The target is lysophospholipase L1 from Bacillaceae.

Target sequence: MKTMQRPKVISPGFFGSVIAADSRRTVFDFHNEVLIAKQAHIDFLFIGDSITEMWDTETYFGGKGNRIVNRGIGGDMTPYMLKRFDADCVQLKPKYAIMKIGINNLWTLDAPVKEERKEQTKLLAEVVSDIAEMVRKAKDGGIIPVVCSLLPTNIETNMQTVIRNELVLKINEQLKELVRNENIPFVNYHPHLTELDGKTLRQELADDGLHPHVLGYDIMAEVLREELERQNITI

Starting binder sequence: MRVRKGDEIVVTFDGEEFIAIAIDDDENFYSFVKDGKPYVVYINEKSGRMFIFDADEMSLVATNSADNSWRRRR

All structures and effects on binding described here are computed, not measured.

The first design puts M58F into strand 6 of the binder, and predicted affinity is much lower than for the starting sequence. The methionine lies against target residues R117, Q120 and K170, whereas the phenylalanine variant cannot be placed reliably on the target. A flexible chain probably fits among these long side chains in a way that a rigid ring cannot. The starting sequence remains the running best.

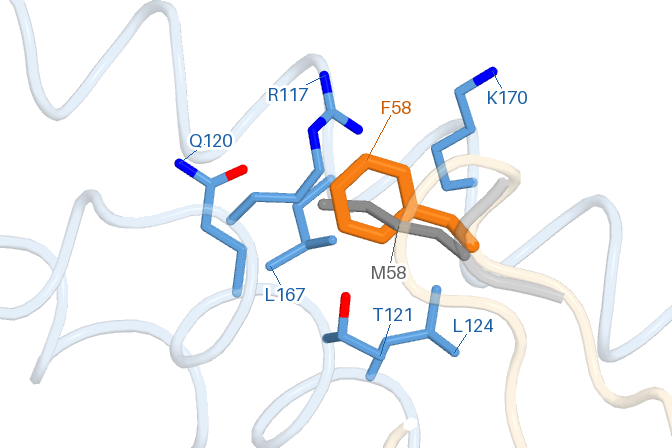
M58F is shown with the old side chain in gray, the new one in orange, and target residues R117, Q120, T121, L124, L167 and K170 in blue. Here and below, any dashes link polar atoms that lie close in one sampled model; the text counts only contacts that most of the models share.

D24Q, in a binder loop, is predicted to be tolerated, with no real gain or loss. Aspartate and glutamine both only graze target K122, which may be why removing the charge matters so little. Binder E27 also ends up near the similarly charged target E126. The substitution is not kept.

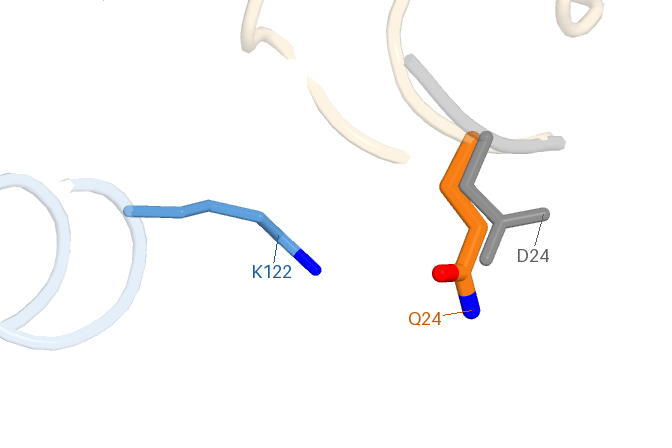
D24Q is shown beside target K122.

N44R, on strand 4, is predicted to weaken binding. The asparagine hydrogen bonds to target E133; the arginine instead rests against E133 and forms a salt bridge with target D130, while binder M58 gains contact with target L124. That looks like a reasonable trade, so the contacts do not readily explain the result. N44 stays.

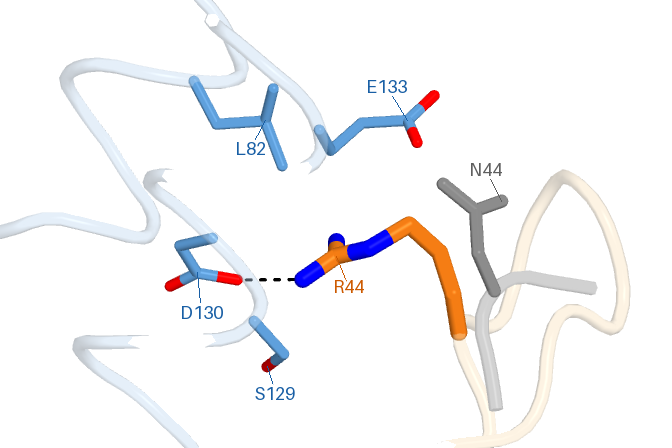
N44R is shown with target L82, S129, D130 and E133.

With F29R on strand 3, the modelled interface deteriorates sharply. The phenylalanine covers target K122, A125 and E126, and the arginine variant has no dependable binding geometry. Although K122 and E126 are charged, their hydrocarbon stems and the adjacent alanine probably offer a nonpolar surface that suits a ring.

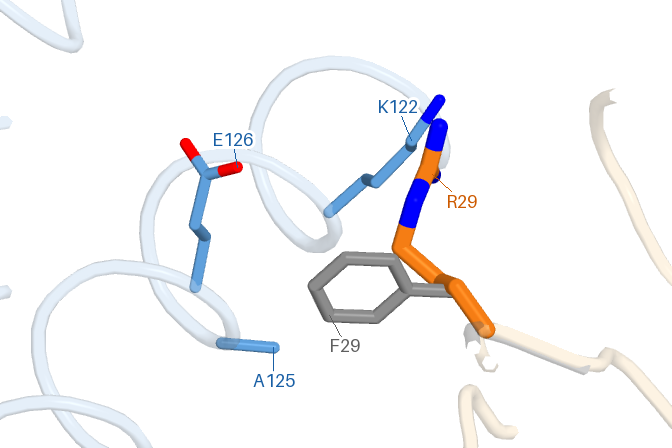
F29R is overlaid on the earlier design's pose, with target K122, A125 and E126.

The loop substitution E57R is predicted to impair binding severely. The glutamate makes only marginal contact with target K170, and after the charge reversal the binder's placement becomes uncertain. Repulsion from that lysine is plausible, but so faint a contact does not establish the cause.

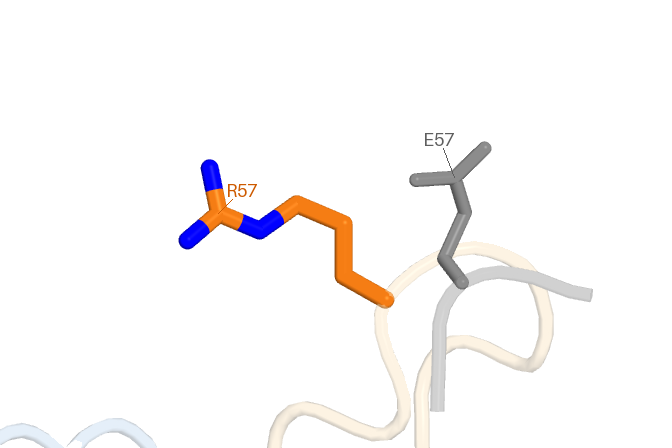
E57R is shown with no target residue close enough to be drawn.

D54G, on strand 5, is predicted to be very damaging. The aspartate hardly reaches target T121, yet the glycine variant yields no convincing complex. Direct contacts explain little here. Glycine may loosen the strand and the following loop, where the backbone of binder A55 hydrogen bonds to T121.

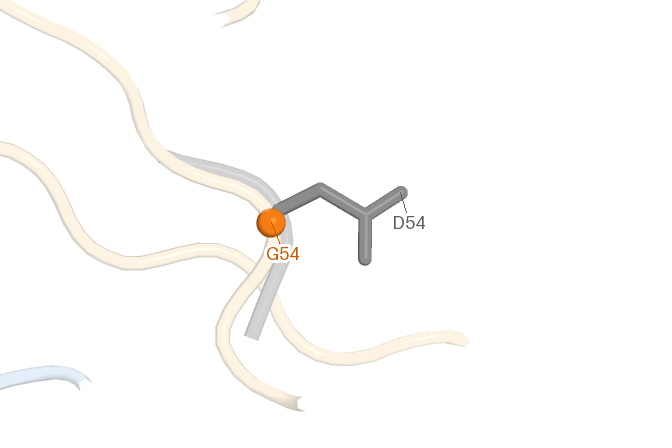
D54G is overlaid on the earlier design's pose, with no target residue near enough to draw.

The next design carries R49I on strand 5, and its predicted affinity is far below that of the running best. The arginine forms a salt bridge with target E133, despite sitting close to the positive target R136. Isoleucine cannot pair with a carboxylate, which may be why this variant has no well-defined position on the target.

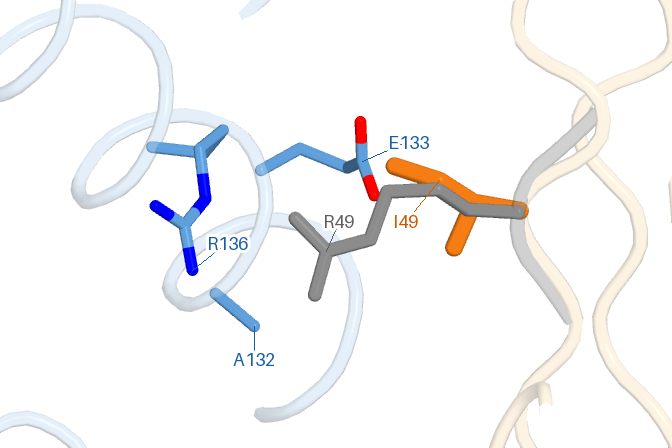
R49I is overlaid on the earlier design's pose, with target A132, E133 and R136.

R49V, at the same position, is predicted to weaken binding greatly, and no reliable complex emerges. Valine generally suits a strand, but it is short and uncharged. Any benefit to the backbone apparently fails to make up for the arginine's reach and its pairing with target E133.

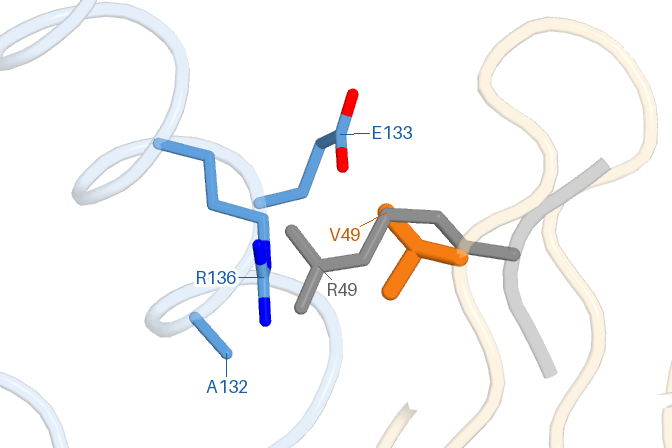
R49V is shown with target A132, E133 and R136.

F53L, further along strand 5, makes the modelled interface deteriorate badly. The phenylalanine sits on a hydrophobic helical patch formed by target L124, A125 and V128. With leucine, the binding arrangement is unresolved. Being nonpolar seems insufficient here, and the patch probably needs the ring's size and flat face.

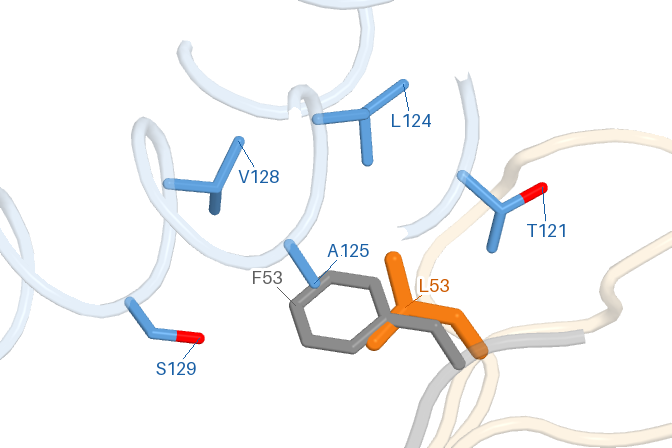
F53L is shown with target T121, L124, A125, V128 and S129.

For F29E, predicted affinity is much lower. The ring that lay across target K122, A125 and E126 is gone, and no trustworthy placement is found, even though glutamate could in principle pair with K122. Since both charges fare poorly at this position, lost packing is a likelier cause than the sign of the charge.

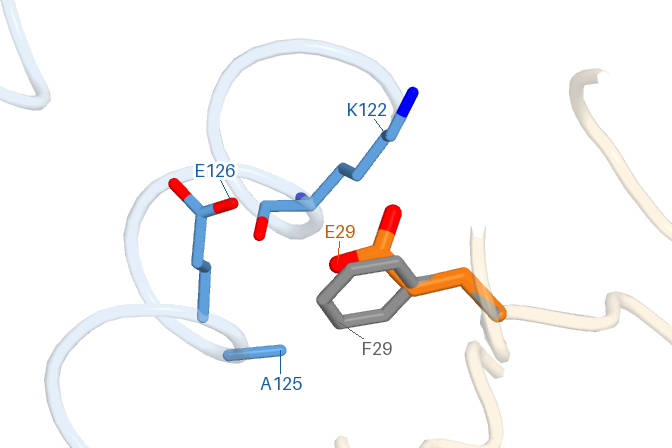
F29E is overlaid on the earlier design's pose, with target K122, A125 and E126.

V40N, on strand 4, is predicted to be highly damaging. Asparagine still touches target T121, as valine does, but the surroundings shift. Binder I23 loses contact with target K122, binder F29 leaves target E126, and binder N44 loses its hydrogen bond to target E133. In return, binder D24 forms a salt bridge with K122 and binder M58 meets T121. A polar group in place of a strand-favoring valine may disturb how the sheet sits on the helix.

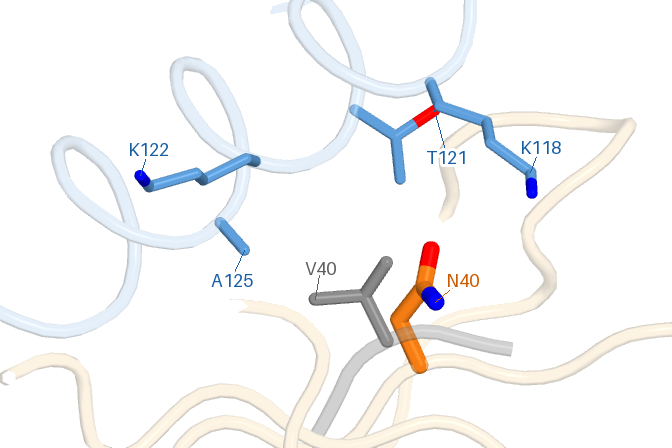
V40N is shown with target K118, T121, K122 and A125.

R49Y is predicted to impair binding heavily, leaving the binder without a credible position on the target. Tyrosine is large and can donate a hydrogen bond, but it cannot reproduce the salt bridge to target E133. Taken with isoleucine and valine, this suggests that position 49 needs a positive charge on a long, flexible chain.

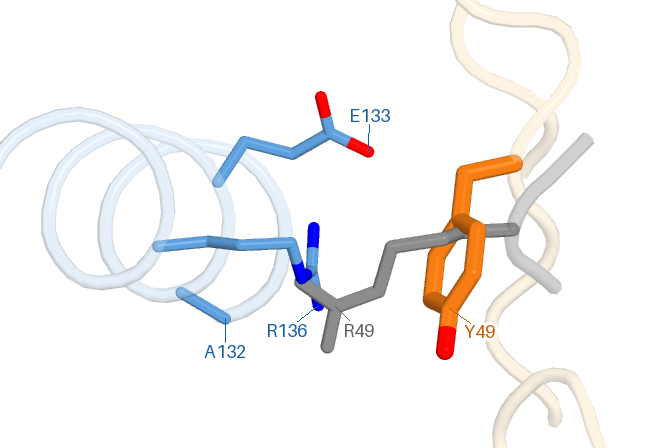
R49Y is shown with target A132, E133 and R136.

With F53G, predicted affinity falls steeply. Glycine leaves no side chain to cover target L124, A125 and V128, and the complex cannot be modelled with confidence. Added backbone flexibility may contribute, but the explanation that also fits leucine is loss of the aromatic packing.

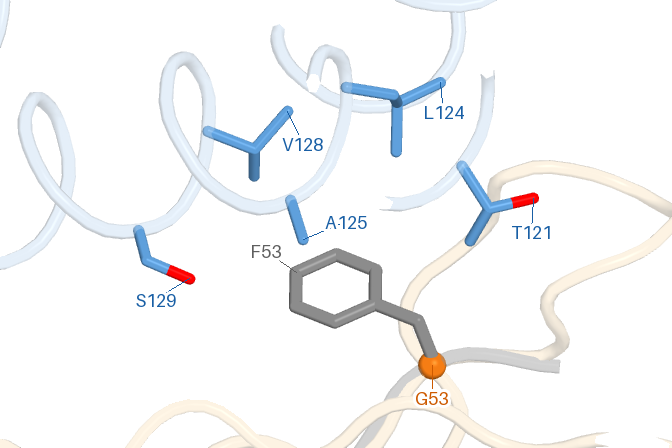
F53G is overlaid on the earlier design's pose, with target T121, L124, A125, V128 and S129.

E27Q, in a loop, leaves predicted affinity about where it was. The salt bridge to target K122 becomes a hydrogen bond, and binder D24 takes up a salt bridge with the same lysine. The neighboring acid seems able to compensate. The starting sequence is still the running best.

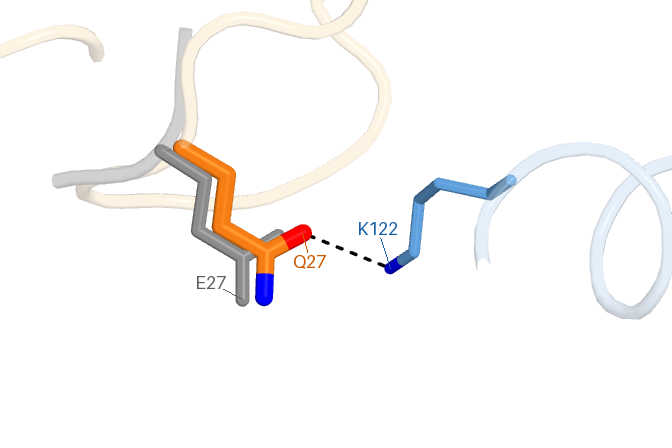
E27Q is shown beside target K122.

K46E, in the loop between strands 4 and 5, is predicted to strengthen binding. The lysine has no lasting contact with the target, whereas the glutamate forms a salt bridge with target K137. It also comes near the negative target D86, a cost that the new pairing appears to outweigh. Meanwhile, binder S47 gains a hydrogen bond to target E133 as binder N44 loses its own. This design becomes the running best.

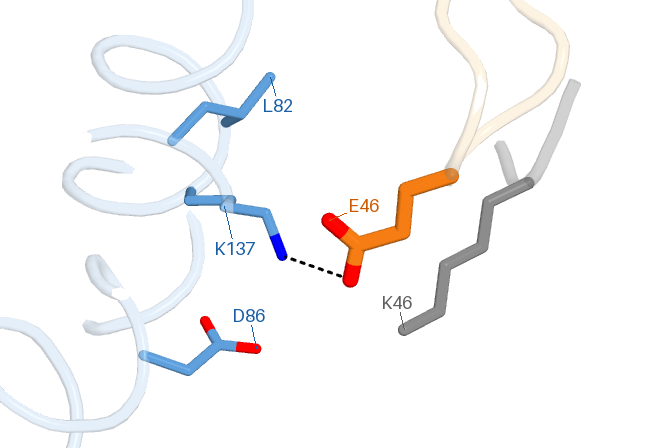
K46E is shown with the old binder overlaid on the new pose, alongside target L82, D86 and K137.

Adding Y42K on strand 4 is predicted to improve binding. In the running best, the tyrosine lies against target S129 and hydrogen bonds to target D130. Lysine keeps the S129 contact and makes a salt bridge with D130, probably a better match for that acid. Binder N44 also regains its hydrogen bond to target E133, and binder R49 settles against target R136. Y42K is carried forward with K46E.

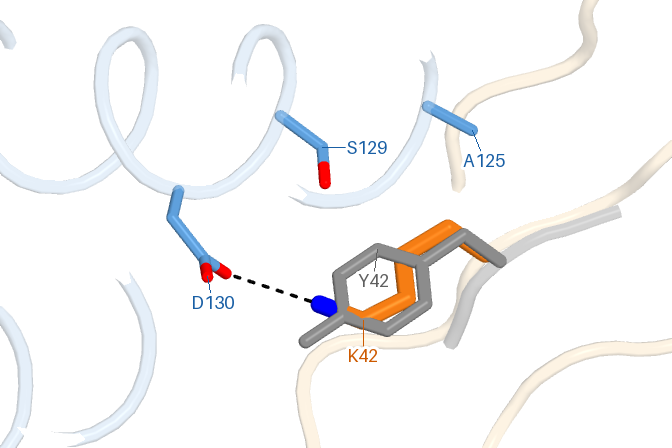
Y42K is shown with target A125, S129 and D130.

On that background, the loop substitution A55L is predicted to be tolerated, with essentially no change. Alanine rests on target T121, while leucine reaches target R117 and K118 instead. The backbone hydrogen bond to T121 is present with either, and may matter more than the side chain. The running best keeps A55.

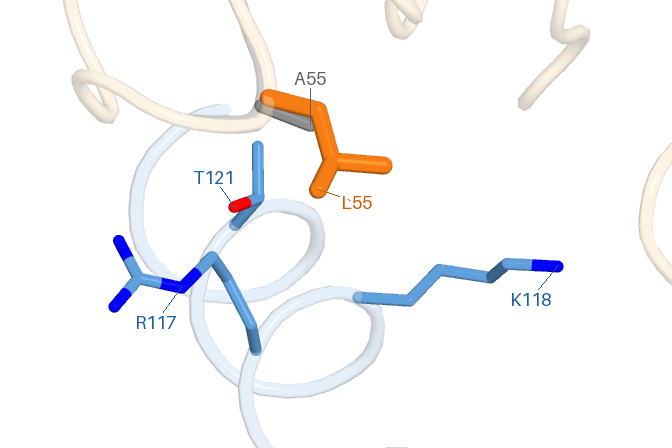
A55L is shown with target R117, K118 and T121.

With F51Y on strand 5, the modelled interface improves. Tyrosine preserves the ring's contacts with target S129, A132 and E133 and adds a hydrogen bond to E133, although binder N44 gives up its bond to that residue. The gain plausibly comes from adding a polar contact without sacrificing aromatic packing. F51Y is kept.

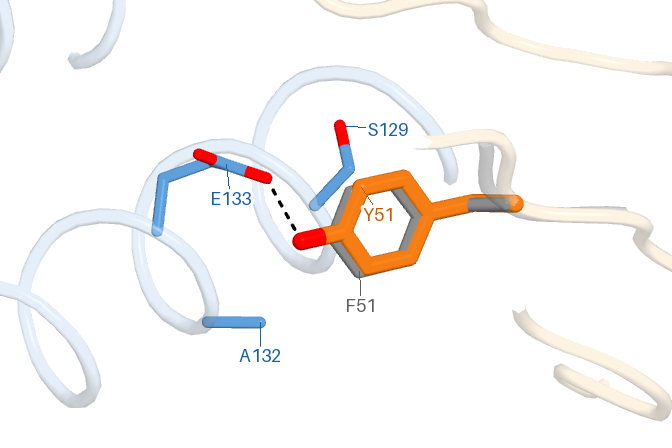
F51Y is shown with target S129, A132 and E133.

The best design overall combines Y42K, K46E and F51Y. Its predicted affinity is much higher than that of the starting sequence, and its interface is modelled with confidence.

Final binder sequence: MRVRKGDEIVVTFDGEEFIAIAIDDDENFYSFVKDGKPYVVKINEESGRMYIFDADEMSLVATNSADNSWRRRR

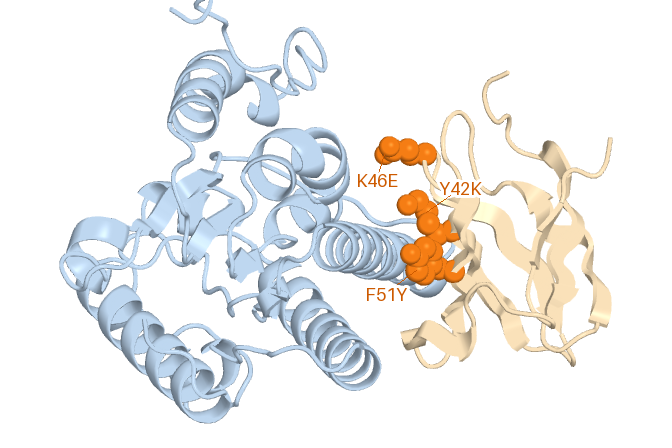
The whole final complex is shown with the target in pale blue, the binder in pale orange, and the side chains changed by Y42K, K46E and F51Y as orange spheres.

For this target, the predictions favor a binder sheet that lays aromatic side chains along the helical surface from R117 to K137. Binder F53 covers target L124, A125 and V128, and binder F29 lies on target K122 and E126. At binder position 51, tyrosine is preferred to phenylalanine, offering both a ring and a hydrogen bond to target E133. Beside these, the predictions favor a small nonpolar valine at 40 against target T121 and a flexible methionine at 58 against target R117 and Q120. The backbones of binder A55 and L60 add hydrogen bonds to target T121 and Q174, respectively.

Around that packing, the favored charges complement the target residue by residue: lysine at binder position 42 for target D130, arginine at 49 for target E133, and glutamate at 46 for target K137. There is more latitude in the loop facing target K122, where either binder D24 or E27 can become glutamine, and at position 55, which accepts leucine.

The predictions argue against charging binder position 29, shrinking 53, placing a polar amide at 40 or a rigid ring at 58, and replacing R49 with an uncharged side chain. They also favor keeping binder D54 and E57 over glycine and arginine, respectively, even though both make little contact with the target. Finally, an extra salt bridge does not guarantee higher predicted affinity: arginine at 44 and lysine at 42 both reach target D130, yet only the lysine is predicted to be advantageous.